# Antibody Fv against a Desulfosarcina 4Fe-4S ferredoxin-type domain-containing protein

Target (residues unprefixed): MRIKVDQSKCTGCLICEITCSLVHTGQVQREASAIRVKFGHLDHARHQPVVCRQCKRMLCLKSEDKKSDEMLRQSFFWKNDNHRKADCAFDALFASGDNLIHCNLCGGDPECIKSCPTGALRLSA

Starting Fv (heavy H: and light L:, each numbered sequentially): VH: EVKLLESGGGLVQPGGSLKLSCAASGFTISNSAMNWVRQAPGKGLEWIGEILPGKDTTNYTPSLKDKFIISRDNAKNTLYLQMIKVRSEDTALYYCVRDDEEDEYLVSWGQGTLVTVSA VL: QAVVTQESALTTSPGETVTLTCRSSTGAITTSNYVNWVQEKPDHLFTGLIGGTSNRLPGVPARFSGSLIGDKAALTITGAQTEDEAIYFCALATPEPEVFGGGTKLTVL

Structure prediction before any mutation:
């Protein structure tokens, strides 16, 4: 299960960032969002939502304790450990103070998908 | 159309080395996770390892970790398997297998290349 | 490392429905295991059938479907045909490494 992005539908409205930060922290702050939009700058360049791909091989979870890894998959806040951020091939772990911000899919019902006005975000089965 | 063509198999003596190639077309090899899988005569499939997109991180079946090196050449759109100090049990068909970029499914298989390790 | 177990052989007849199963030694199979089903035909022709537990890959006939049944993954062939005589492997990922089952030889008589 993962959030799939249709970049062609993304308008750069940032509602997904607003919703994610608000749901998880009670405050609207980009630094507390697990999904972040890279803006296109050239003619008709598309905006790109960046979010954890819930990879089959989660290299950011290199623990000898599988129970700890499972708890981290479900957690929105991880301790800020620079090697974990660097181990993400898609740059989808975001530093915020003492934390790394990780998408936990809101427990299986992503709020960012429900709030996206164009349907640029969808949940894969 | 995605195509994967393995080559470089052949007869090799125990203790020797061999480098297998997989020529890819119809997609950019650096954008997909690529896998090597083998099948010994009369046996099932054994996953050897993978190379992931982005940082080219490699992962291997633990018992095979010191026997193989997976790499790729993006300019040639080619995947490689370096075999080290081969033994008779390494006799097998070796397959190149592509993961789907979006969903990470095992979607495309090559025809395989035969490696025979003779005593 | 997980041991993935499949029936060694199954026999069916044309037009019948047959279900192949795949089970893990480490526990129940879930959607997090990235289950794949692969068909092997002579001579060592491998074709992907199902990915992500239930998603039919492009070009795969509609008679093939994937599911979870209890603790197992399942491949169901609804209305088996003589060309479906093959060896069928399941593959599990997460945790690493990727592990194939021993394969099920399906005979269609």
């Amino acid at each position: 299960m993962r959030i799939k992005v249709d970049q062609s539908k993304c308008t750069g409205c940032l509602i997904c960032e607003i919703t994610c930060s608000l749901v998880h922290t009670g405050q609207v702050q980009r630094e507390a969002s697990a999904i972040r939009v890279k803006f296109g700058h050239l003619d008709h360049a598309r905006h790109q939502p960046v979010v954890c791909r819930q990879c089959k091989r989660m290299l950011c979870l290199k623990s000898e304790d599988k129970k700890s890894d499972e708890m981290l998959r479900q957690s929105f806040f991880w301790k800020n450990d620079n090697h974990r951020k660097a181990d993400c091939a898609f740059d989808a772990l975001f530093a915020s103070g003492d934390n790394l911000i990780h998408c936990n899919l809101c427990g299986g019902d992503p709020e960012c998908i429900k709030s996206c006005p164009t349907g640029a975000l969808r949940l894969s089965a | 159309e995605v195509k994967l063509l393995e080559s470089g198999g052949g007869l090799v003596q125990p203790g020797g080395s061999l480098k297998l190639s997989c020529a890819a077309s119809g997609f950019t090899i650096s954008n997909s996770a690529m896998n090597w899988v083998r099948q010994a005569p009369g046996k099932g499939l054994e996953w050897i390892g993978e190379i992931l997109p982005g940082k080219d991180t490699t992962n291997y079946t633990p018992s095979l970790k010191d026997k193989f090196i997976i790499s790729r050449d993006n300019a040639k759109n080619t995947l490689y398997l370096q075999m080290i100090k081969v033994r008779s049990e390494d006799t097998a068909l070796y397959y190149c297998v592509r993961d789907d970029e979006e969903d990470e499914y095992l979607v495309s298989w090559g025809q395989g290349t035969l490696v025979t390790v003779s005593a | 490392q997980a041991v993935v177990t499949q029936e060694s052989a199954l026999t069916t007849s044309p037009g019948e429905t047959v279900t192949l199963t795949c089970r893990s030694s480490t526990g129940a199979i879930t959607t997090s295991n990235y289950v794949n089903w692969v068909q092997e035909k002579p001579d060592h022709l491998f074709t992907g059938l199902i990915g992500g537990t239930s998603n039919r890959l492009p070009g795969v006939p509609a008679r093939f479907s994937g599911s979870l049944i209890g603790d197992k993954a399942a491949l169901t062939i609804t209305g088996a045909q003589t060309e479906d005589e093959a060896i069928y492997f399941c593959a599990l990922a997460t945790p690493e490494p990727e592990v194939f089952g021993g394969g099920t030889k399906l005979t269609v008589l």

All structures and effects on binding were computed by a prediction model, not measured.

## Heavy-chain loops and L:Tyr34

Isoleucine in place of H:Thr57, in CDR-H2, was expected to leave the complex about as stable as before. Threonine had rested against Leu59, whereas isoleucine lay against Asp87 and Ala89. Neighbouring binder residues gained contacts with Ala89 and Phe90 but lost a hydrogen bond to Ala86, apparently an even trade. The starting Fv remained the working design.

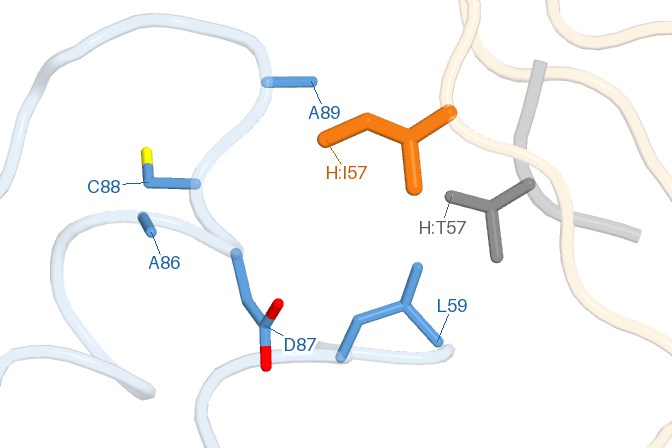
Isoleucine (orange) in place of H:Thr57 (gray), with target Leu59, Asp87 and Ala89 in blue. Each close-up shows one of several predicted models, with close polar atoms joined by dashes; some don't hold up in repeat predictions, and the text doesn't count them.

Computationally, the variant with arginine in place of H:Glu102, in CDR-H3, bound less favorably than the working design. Glutamate had packed against Lys4 and hydrogen-bonded through its backbone to Arg2. The variant could not be placed reliably, so repulsion from these positive residues was only a plausible explanation.

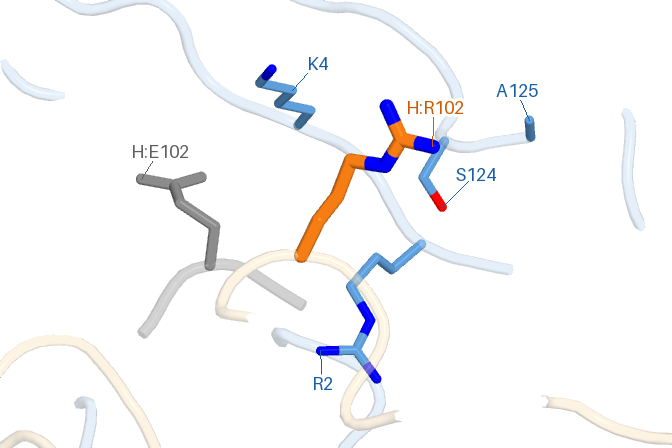
Arginine in place of H:Glu102, with target Arg2 and Lys4.

Leucine in place of L:Tyr34, in CDR-L1, weakened predicted binding. Tyrosine had lain against Lys56 and hydrogen-bonded to the Gln54 backbone. The model gave no dependable arrangement for the variant, leaving the cause open.

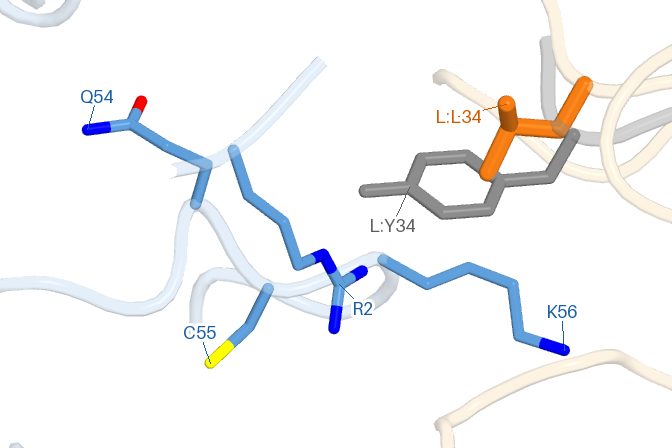
Leucine in place of L:Tyr34, overlaid on the earlier pose, with target Gln54 and Lys56.

Valine in place of H:Glu104, in CDR-H3, was expected to weaken the complex. Glutamate had formed a salt bridge with Arg2 and hydrogen bonds with Lys56, packing against both. The variant's geometry was uncertain, but valine's short, nonpolar side chain could not have supplied a carboxylate's bonds.

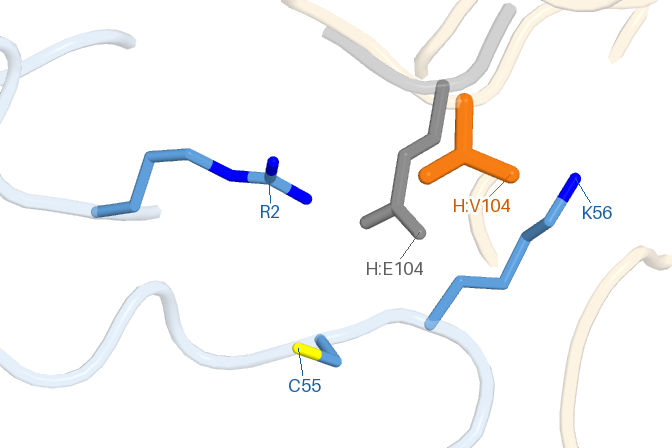
Valine in place of H:Glu104, overlaid on the earlier pose, with target Arg2 and Lys56.

## Light-chain contacts at Arg57 and Arg73

In the model, the variant with isoleucine in place of L:Pro97, in CDR-L3, bound far more favorably and became the working design. Proline had only grazed Arg57, whereas the isoleucine backbone hydrogen-bonded to it. The L:Glu96 backbone also bonded to Arg57, and L:Pro95 gained packing and a backbone hydrogen bond with Met58. Proline lacks an amide hydrogen and restricts loop shape, so the gain may have come more from freeing the backbone than from isoleucine itself.

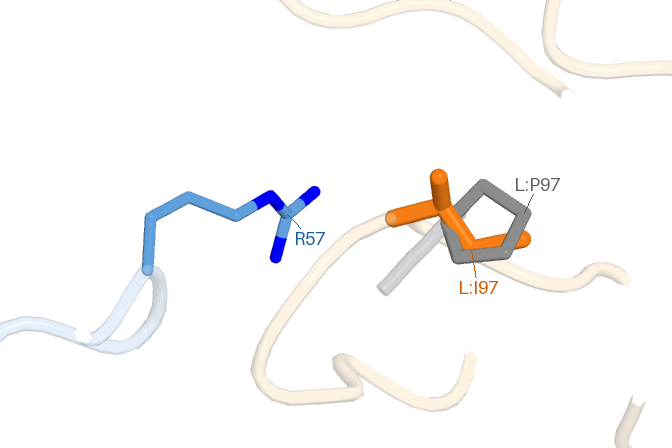
Isoleucine in place of L:Pro97, with target Arg57.

Tyrosine in place of L:Ser32, in CDR-L1, strengthened predicted binding and was carried forward. Serine had offered just a backbone hydrogen bond to Arg73. Tyrosine packed against helical Arg73 and Gln74 and loop residues Asn104 and Leu105, and hydrogen-bonded to the Asn104 and Gly107 backbones. Spanning helix and loop seemingly outweighed the loss of the recently gained L:Pro95 and L:Glu96 hydrogen bonds.

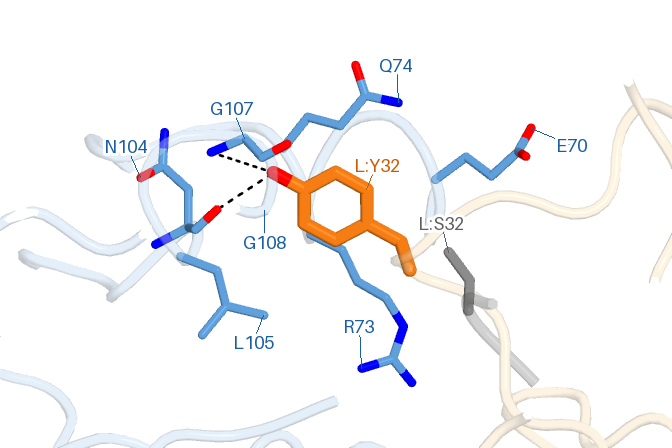
Tyrosine in place of L:Ser32, with target Arg73, Gln74, Asn104 and Leu105.

## The target loop from Gln54 to Leu59

Alanine in place of H:Leu52, in CDR-H2, was expected to make little difference to the complex and was not kept. Leucine had packed against Arg57 and Leu59, while alanine scarcely reached Leu59. That packing therefore seemed to contribute little.

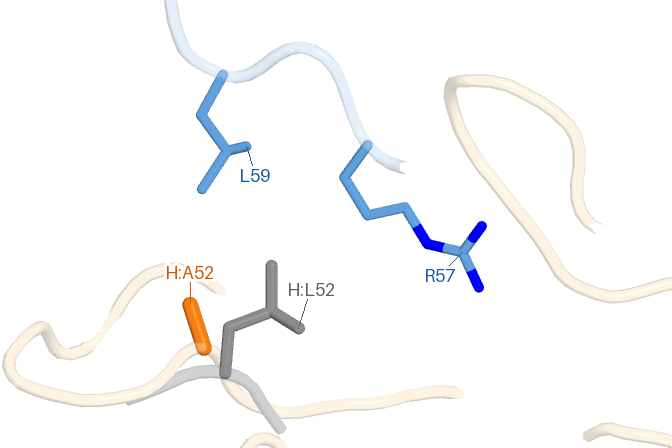
Alanine in place of H:Leu52, with target Arg57 and Leu59.

Computationally, the variant with phenylalanine in place of H:Asp99, in CDR-H3, bound less well than the working design. A salt bridge with Lys56 gave way to simple packing, and H:Glu104 and L:Ser54 lost hydrogen bonds to the target backbone. The lysine appeared to prefer a countercharge to an aromatic ring here.

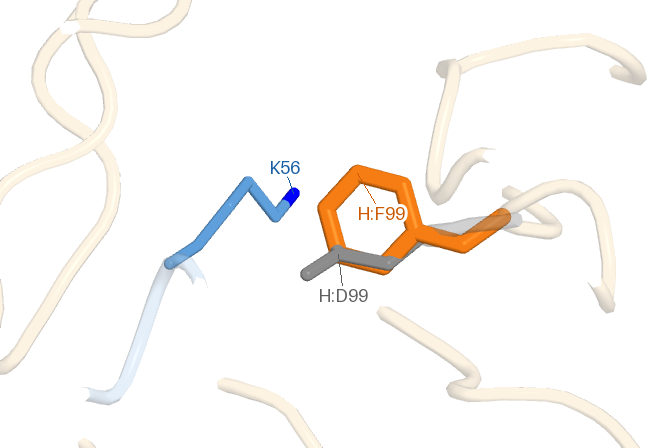
Phenylalanine in place of H:Asp99, with target Lys56.

Isoleucine in place of L:Tyr34 greatly weakened predicted binding. It still touched Lys56 but lost tyrosine's packing and hydrogen bond with Gln54. CDR-H3 contacts also shifted: H:Glu104 gave up its hydrogen bonds with Lys56 and took over the Lys4 salt bridge from H:Asp103. This wider disturbance may have accounted for the size of the drop.

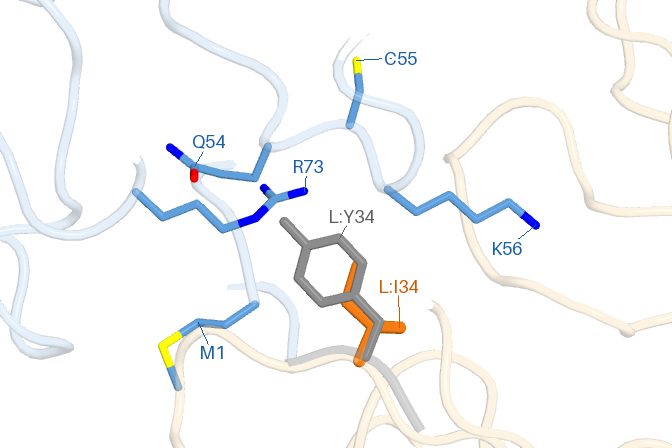
Isoleucine in place of L:Tyr34, with target Gln54 and Lys56.

## CDR-L1 and CDR-L3 side chains

Methionine in place of L:Thr31, in CDR-L1, was expected to strengthen the complex, and the swap joined the working design. Threonine had touched only Met1. Methionine kept that contact and also reached Leu105, Gly107 and Gly108. Its long, flexible, nonpolar side chain probably suited the leucine and the exposed backbone at the glycines.

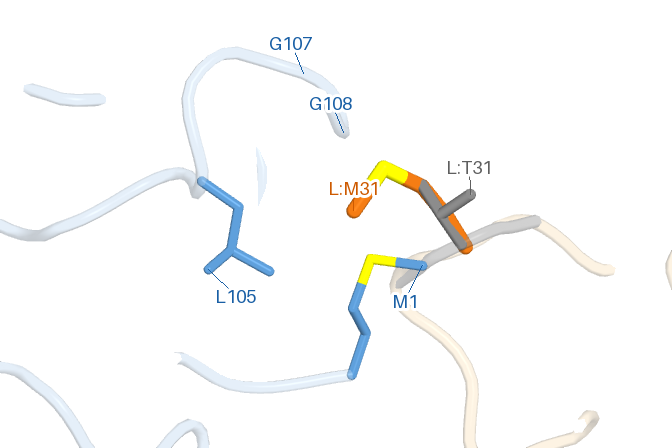
Methionine in place of L:Thr31, with target Met1, Leu105, Gly107 and Gly108.

As modelled, the variant with serine in place of L:Tyr34 bound comparably to the working design and was not adopted. Tyrosine had packed against Gln54, Lys56 and Arg73 and hydrogen-bonded to Gln54 and Arg73, while serine made no lasting contact. Lost tyrosine contacts alone thus could not explain the leucine and isoleucine results. Branched, nonpolar side chains may have been disruptive here, although each swap was made in a different working design.

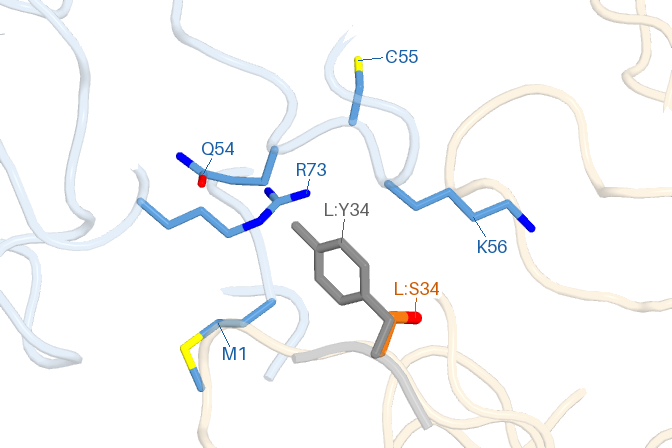
Serine in place of L:Tyr34, with target Gln54, Lys56 and Arg73.

Glutamine in place of L:Glu98, in CDR-L3, left predicted binding much as it was, and glutamate stayed. The salt bridges with Lys56 and Arg57 disappeared, and glutamine merely brushed Lys56. H:Asp99 and H:Glu104 formed new salt bridges with Arg57, which may have compensated.

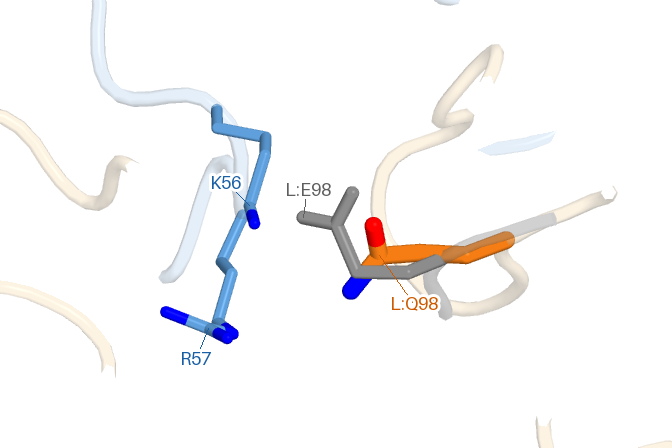
Glutamine in place of L:Glu98, with target Lys56 and Arg57.

Leucine in place of L:Tyr32 was expected to weaken the complex sharply. Leucine still lay against Arg73 and Gln74 and picked up Leu105, but the packing and hydrogen bond with Asn104 were gone. L:Met31 also lost Leu105, and L:Tyr34 lost its bond to Arg73. Nonpolar bulk apparently could not replace tyrosine's reach and hydroxyl.

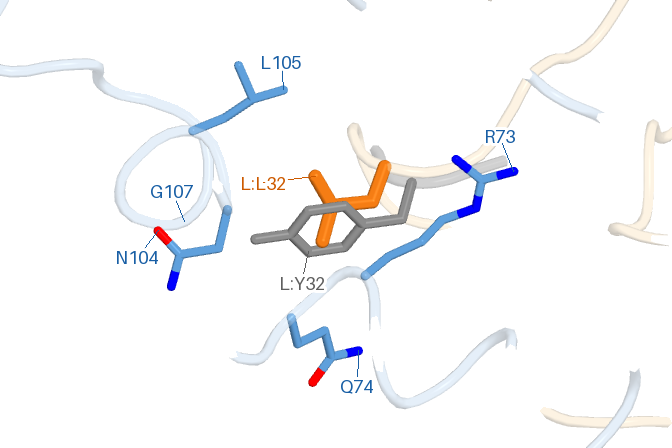
Leucine in place of L:Tyr32, with target Arg73, Gln74, Asn104 and Leu105.

Computationally, the variant with arginine in place of L:Met31 bound less favorably than the working design. Arginine retained Met1 and Gly108 but lost Leu105 and Gly107, and L:Tyr34 parted from Arg73. New bonds elsewhere to Arg2 and Lys66 did not make up the difference, suggesting that nonpolar character mattered here as well as length.

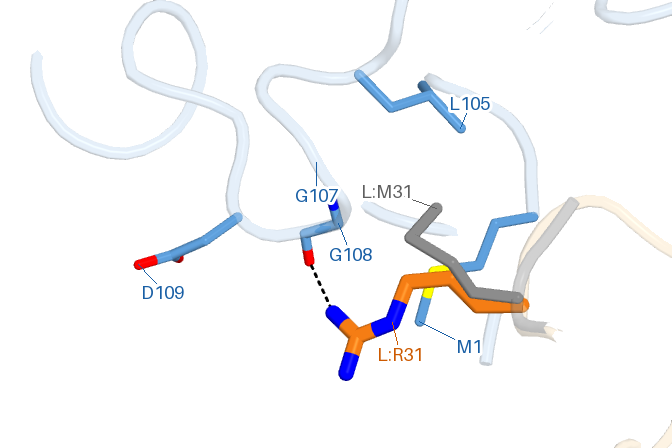
Arginine in place of L:Met31, with target Met1, Leu105, Gly107 and Gly108.

## The whole interface

The best design carried isoleucine in place of L:Pro97, tyrosine in place of L:Ser32 and methionine in place of L:Thr31. It was predicted to bind far better than the starting Fv, with a confidently modelled interface.

Final Fv: VH: EVKLLESGGGLVQPGGSLKLSCAASGFTISNSAMNWVRQAPGKGLEWIGEILPGKDTTNYTPSLKDKFIISRDNAKNTLYLQMIKVRSEDTALYYCVRDDEEDEYLVSWGQGTLVTVSA VL: QAVVTQESALTTSPGETVTLTCRSSTGAITMYNYVNWVQEKPDHLFTGLIGGTSNRLPGVPARFSGSLIGDKAALTITGAQTEDEAIYFCALATPEIEVFGGGTKLTVL

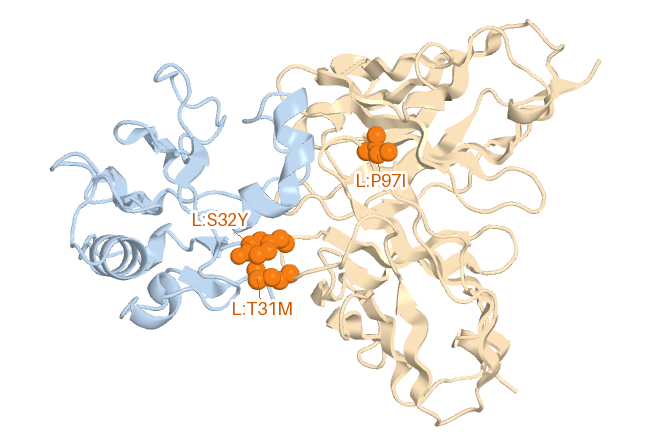
The final complex, with the target pale blue, the binder pale orange and the changed side chains as orange spheres.

The predictions favored acidic side chains facing the target's basic residues: H:Asp99 and H:Glu104 at Lys56, and H:Glu102 at Arg2 and Lys4. H:Glu50 and H:Asp103 also formed salt bridges but were never varied. On the light chain, they favored a backbone able to hydrogen-bond to Arg57 at L:97, a hydroxyl-bearing ring reaching Asn104 at L:32, and a long nonpolar side chain against Leu105 at L:31.

Alanine at H:52, isoleucine at H:57, serine at L:34 and glutamine at L:98 were individually tolerated. The predictions argued against positive charge at H:102 or L:31, nonpolar replacements at H:99 or H:104, leucine at L:32, and branched aliphatic side chains at L:34.